Client: My starting design is a nanobody against an anti-sigma factor antagonist from Chlorobiaceae. How does it sit?

Target: MIISENTFNNITVIALQGTLDARNAPQLKQFNSAGAAANSIVINLSEVDFLDSSGLGAIVSITRLKRSQGGDVILACMNDKVRNVFEITHVYKLFDIYDDVEAATLNAEKKQTSL

Nanobody: QVQLVESGGSLVQPGGSLRLSCAASGRTSDTKVMGWFRQAPGKEREFVAAINLYNDRTNYADSAKGRFTLSRDNTKNTVYLQMNSLKPDDTAVYYCAAAGRWYGFTSAENYDYWGQGTQVTVSS

Consultant: The structures and the verdict on each edit come from a prediction model, with nothing measured in a lab. Numbering is sequential along each chain, not by an antibody scheme.

In the binder's CDR3, W102 lies against target M78, R83, F86, E87, Y92 and I97 and hydrogen-bonds to E87, while the next residues reach target R83, Y98 and D99. CDR2 follows the target from Y92 to Y98, and K32 in CDR1 pairs with target E87.

Client: The first trial is R57Y/W102H. Besides that tryptophan, it replaces an arginine that salt-bridges target D96 near the positive R67 and K111.

Consultant: Predicted binding is reduced, and the model cannot place the binder reliably. Losing the salt bridge or shrinking the ring could each be responsible.

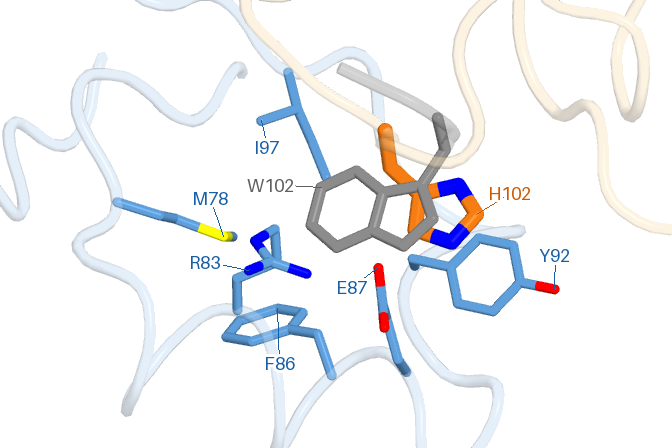
W102H, with the old side chain in gray, the new one in orange, and target residues including F86, E87 and Y92 in blue. Dashes in these pictures mark polar contacts in a single prediction; only those that persist from model to model count as bonds in the text.

Client: What about Y54N? The tyrosine rests on target Y92 and K93.

Consultant: Predicted affinity decreases. No dependable pose emerges, but asparagine probably cannot cover the surface the ring does.

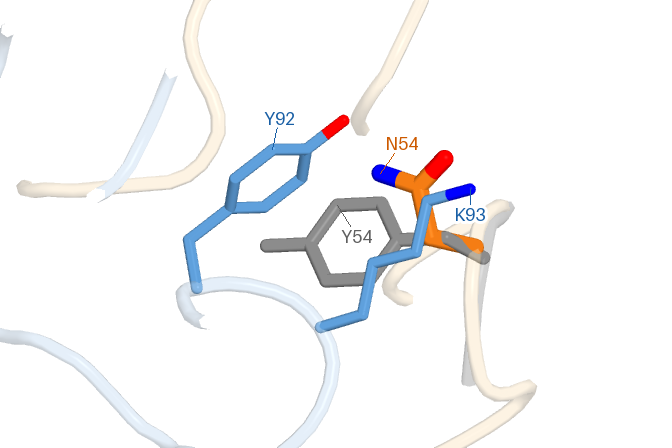
Y54N beside target Y92 and K93.

Client: K32R/W102F changes two residues that both touch target E87 and Y92.

Consultant: The pair is computed to be unfavorable. Charge and aromatic character survive, so shape may matter, though the placement is too uncertain to tell.

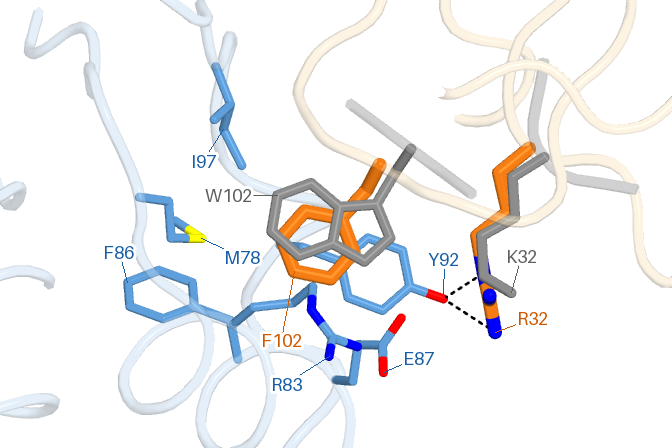
K32R/W102F with target F86, E87 and Y92.

Client: And N59V/Y103F? N59 hydrogen-bonds to target Y98, and Y103 leans on target R83.

Consultant: It is less likely to bind, by the model, and has no clear pose. Both edits remove polar groups, which may be the cost.

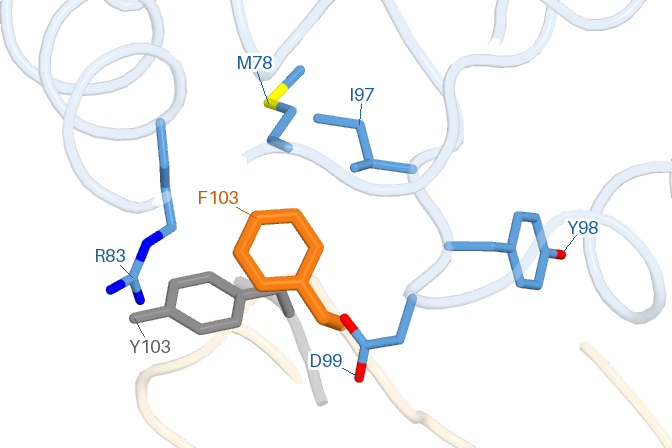
Y103F near target R83, I97 and D99.

Client: R57G/Y103M/G104S alters the partners of target D96, R83 and D99, the last bonded through the glycine's backbone.

Consultant: Predicted binding is reduced. With three edits and no trustworthy structure, the cause stays open.

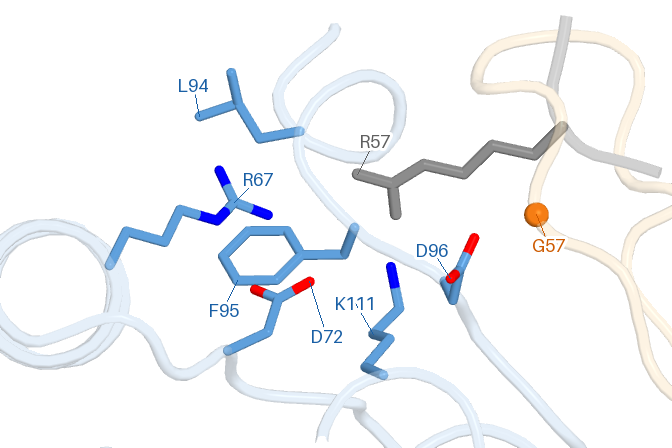
R57G near target R67, D72 and D96.

Client: K32W/Y54W/R57H replaces residues touching target E87, Y92, K93 and D96.

Consultant: Predicted affinity decreases, leaving the starting design as the incumbent. The pose is unresolved; giving up the salt-bridging side chains is a plausible cause.

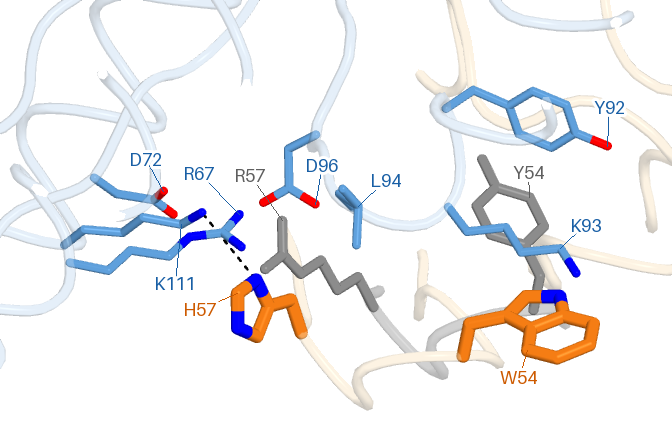
Y54W/R57H with target Y92, K93 and D96.

Client: What of Y103W/F105P, where the old rings contact target R83 and Y98, respectively?

Consultant: Predicted binding is improved, and this becomes the incumbent. W103 keeps target R83, reaches I97 and hydrogen-bonds to D99, while P105 still meets target Y98. Binder G104 gains a backbone-to-backbone bond with target I97, and binder N110 bonds to target D99. The loop may fit more closely, though neither edit earns the credit alone.

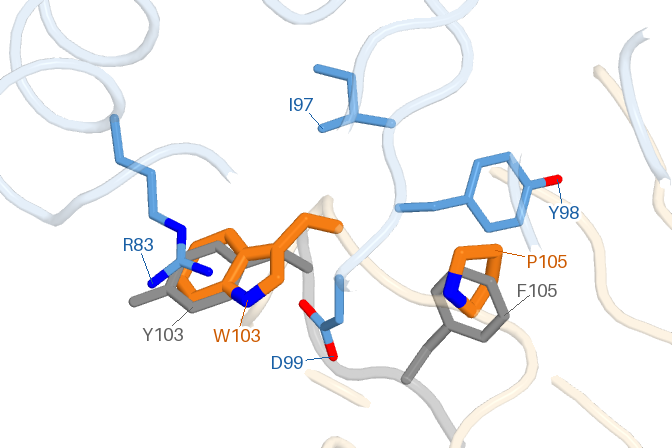
Y103W/F105P with target R83, I97, Y98 and D99.

Client: In W102F/T106I/E109M, W102 has its broad patch, T106 grazes target Y98 and A103, and E109 has no lasting contact.

Consultant: Predicted affinity decreases sharply, with no reliable pose. The tryptophan has the most contacts to lose, but the two new hydrophobic side chains could also be at fault.

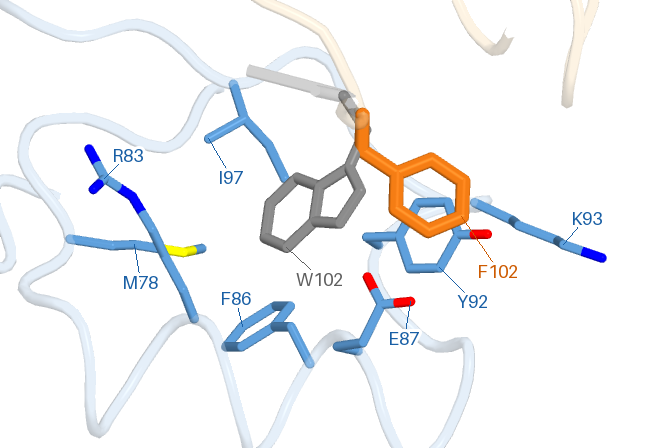
W102F laid onto the earlier design's pose, with target M78, F86 and Y92.

Client: How about N55R alone? The asparagine hydrogen-bonds to the backbone of target K93.

Consultant: It is computed to be unfavorable here. R55 salt-bridges target D96, bonds to the L94 backbone and touches K93 and F95, but approaches R67. Binder R57 also loses a salt bridge to target D72, so the neighboring arginines may compete.

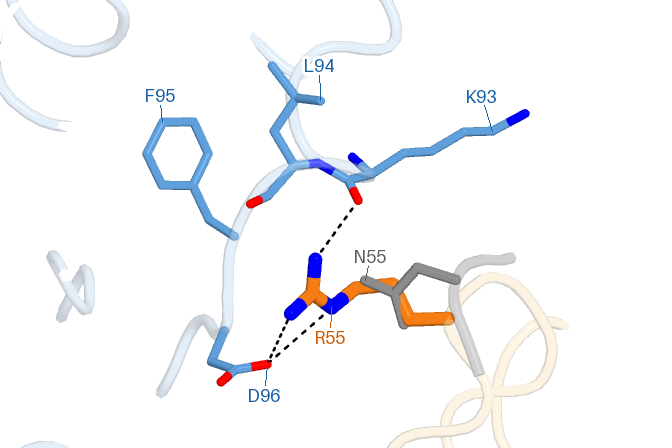
N55R with target K93, L94, F95 and D96.

Client: W102F/G104R changes the tryptophan and the glycine whose backbone pairs with target I97.

Consultant: Predicted binding is greatly reduced. The model finds no convincing placement; arginine may not fit where the backbones meet, although its effect is not isolated.

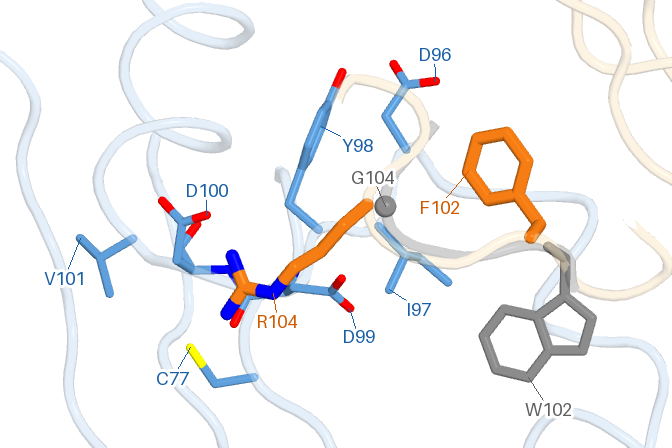
W102F/G104R laid onto the earlier design's pose, near target I97, Y98 and D99.

Client: And N52R/R57N/E109R? N52 brushes target D96, R57 bridges target D72 and D96 near R67 and K111, and E109 has no steady partner.

Consultant: Predicted affinity increases, so all three edits carry forward. The pose shifts: R52 and N57 bond to the backbone of target I97, and N57 and the binder's T58 backbone bond to target Y98. Binder N59 loses its bond to Y98, and W103 and G104 let go of I97. The new bonds and less charge repulsion may outweigh those losses.

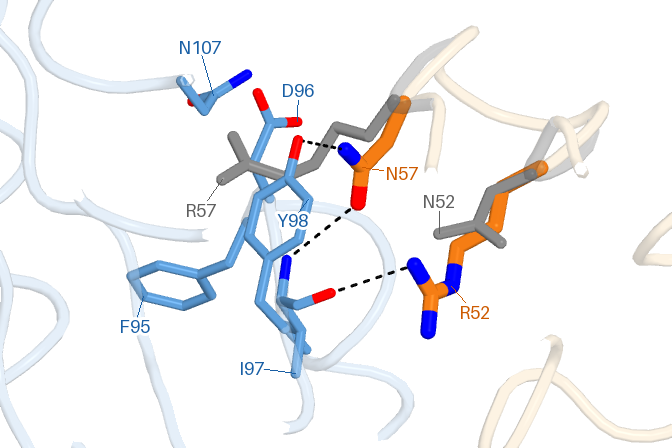
N52R/R57N with target D96, I97 and Y98, the old binder laid onto the new pose.

Client: R52N reverts the residue now bonded to target I97.

Consultant: By the model, that is less likely to bind. The binder shifts, with N52 and N57 bonding to target D96. Some earlier contacts return, but the bonds from N57 and T58 to target I97 and Y98 disappear, suggesting that R52 supports that arrangement here.

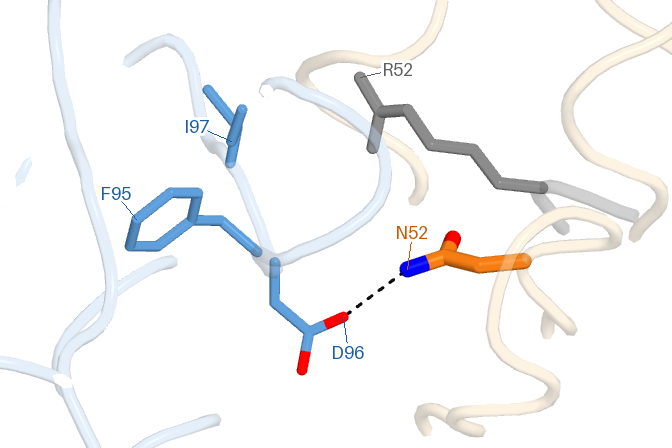
R52N with target F95, D96 and I97.

Client: W102F/R109E edits the tryptophan, still on its patch, and an arginine without a stable contact.

Consultant: Predicted binding is essentially unchanged, and the incumbent stays. F102 touches the same target residues without the E87 hydrogen bond, so that bond may be dispensable here, unless R109E compensates.

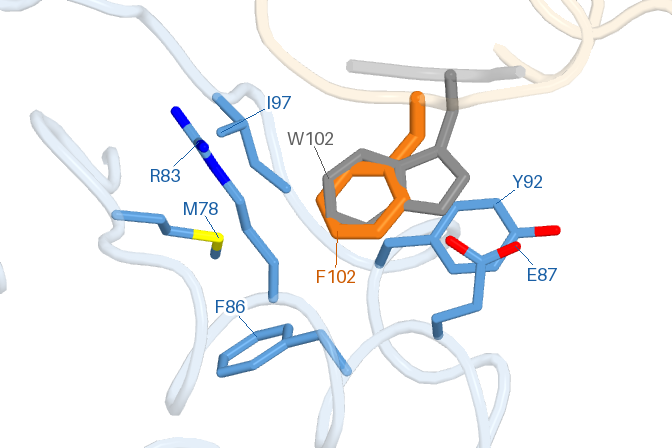
W102F among target M78, R83, F86, E87, Y92 and I97.

Client: What about N55R/W102F? Alongside the same ring swap, it replaces an asparagine now bonded to the backbone of target F95.

Consultant: Predicted affinity decreases. F102 keeps the patch, and R55 bridges target D96 but sits near R67 and K111. The pose moves and bonds to target Y98 break, perhaps because binder R52 and R55 crowd positive charge together.

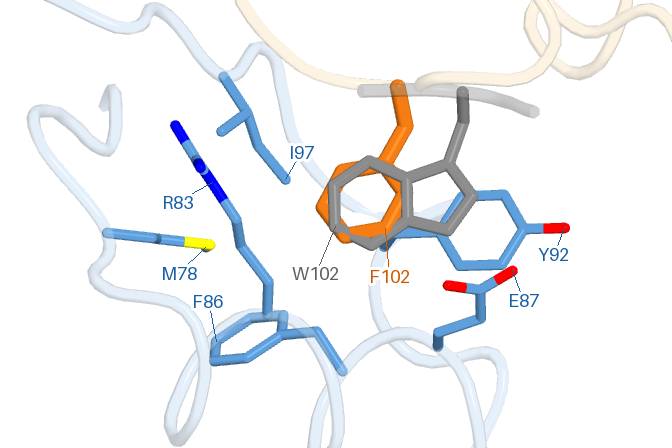
W102F against target F86, E87 and Y92.

Client: N55R/P105N changes that same asparagine and a proline that skims target D99.

Consultant: This is computed to be unfavorable. N105 hardly engages D99 either, and R55 again finds target D96 close to R67 and K111. Excess positive charge is again a possible reason.

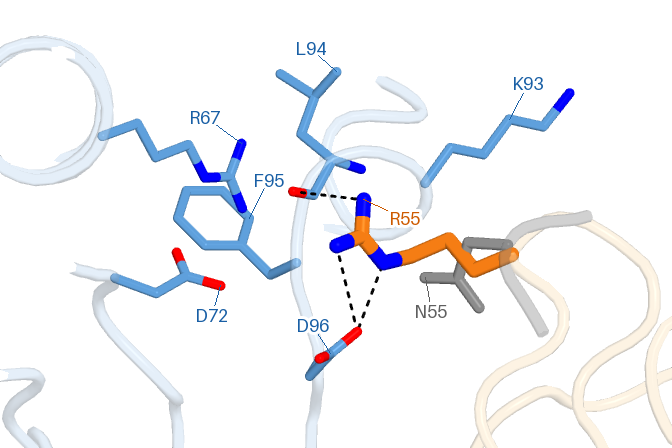
N55R near target R67, D72 and D96.

Client: R52N/N55R exchanges the residues bonded to the target backbone at I97 and F95.

Consultant: Predicted binding is improved, giving a new incumbent. N52 makes no persistent contact, but R55 now bridges both target D72 and D96 and lies along K93 to F95, though still near R67 and K111. Since R52N alone is computed to be unfavorable, R55 appears to help once it has no arginine neighbor at binder position 52 or 57.

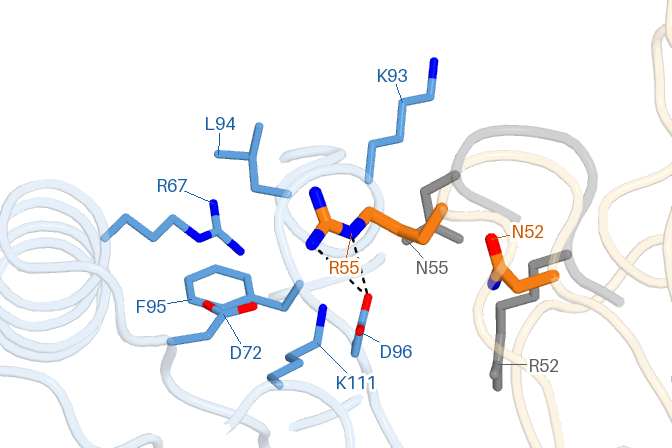
R52N/N55R with target R67, D72, D96 and K111.

Client: Y54W/R55E replaces that arginine and the ring on target Y92 and K93.

Consultant: It is far less likely to bind, by the model, and no credible pose remains. Target D72 and D96 would probably repel glutamate, and the bulkier ring may add trouble.

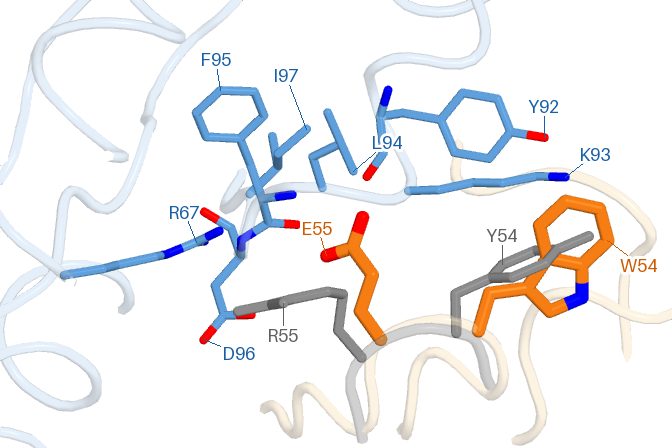
Y54W/R55E laid onto the earlier design's pose, with target Y92, K93 and D96.

Client: And P105E, at the proline just touching target D99?

Consultant: Predicted affinity increases, and the edit joins the incumbent. E105 sits near the likewise negative D99, so the contacts do not explain the gain.

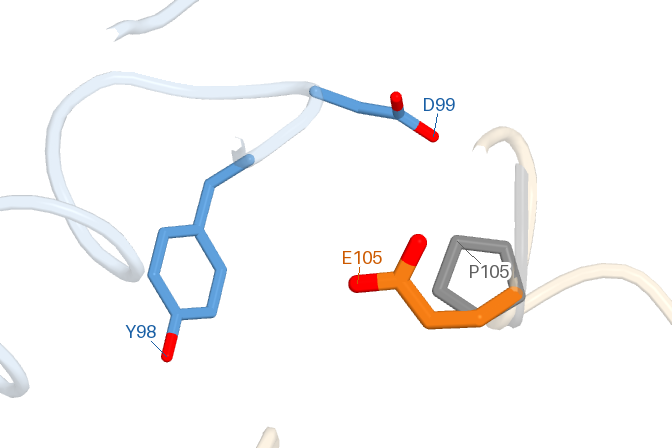
P105E beside target Y98 and D99.

Client: In N57R/W102F, N57 touches target D96 and bonds to Y98, while W102 holds its usual patch.

Consultant: Predicted binding is reduced. R57 bonds to the backbone of target I97 instead of to Y98, F102 loses target F86 and the E87 bond, and binder R55 loses its bridge to target D72. That fits competition between arginines, though the smaller ring may contribute.

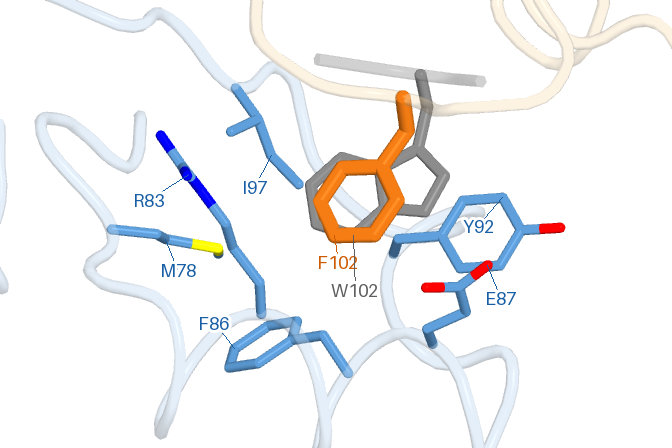
W102F with target M78, F86, E87 and Y92.

Client: Which design comes out best overall?

Consultant: The incumbent, carrying N55R/R57N/Y103W/F105E/E109R. Its predicted binding is greatly improved over the start, and the model is confident of its interface.

Final design: QVQLVESGGSLVQPGGSLRLSCAASGRTSDTKVMGWFRQAPGKEREFVAAINLYRDNTNYADSAKGRFTLSRDNTKNTVYLQMNSLKPDDTAVYYCAAAGRWWGETSARNYDYWGQGTQVTVSS

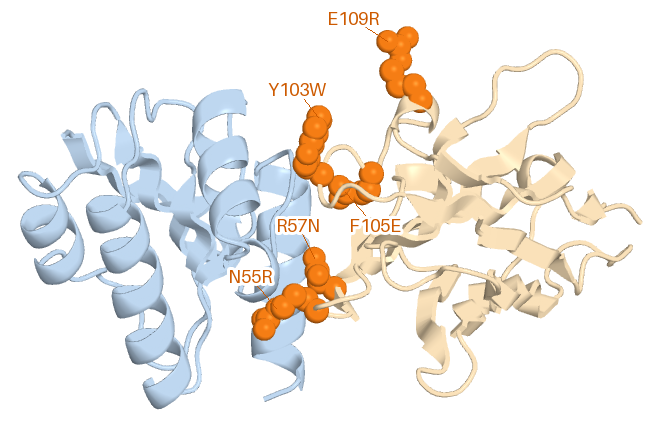
The whole final complex, with the target pale blue, the binder pale orange and side chains that differ from the start as orange spheres.

Client: So what does this target want from a binder?

Consultant: The predictions favor a large aromatic at binder position 102, against target M78, F86, Y92 and their neighbors. Tryptophan is the safer choice, with phenylalanine tolerated in one combination. In CDR2 they favor Y54 on target Y92 and K93, R55 reaching target D72 and D96, and a neutral N57 that joins the T58 backbone in bonding to target Y98.

In CDR3 they favor W103 on target R83 and a small G104 beside target D99, though neither is tested alone. Binder E105 is favored for no evident reason, and R109 has no demonstrated role.

They argue against a second arginine among binder positions 52, 55 and 57, and against trading the ring at 54 for a small polar side chain. Less certainly, since those edits come in combinations, they also discourage an acid at 55 and bulk at 104.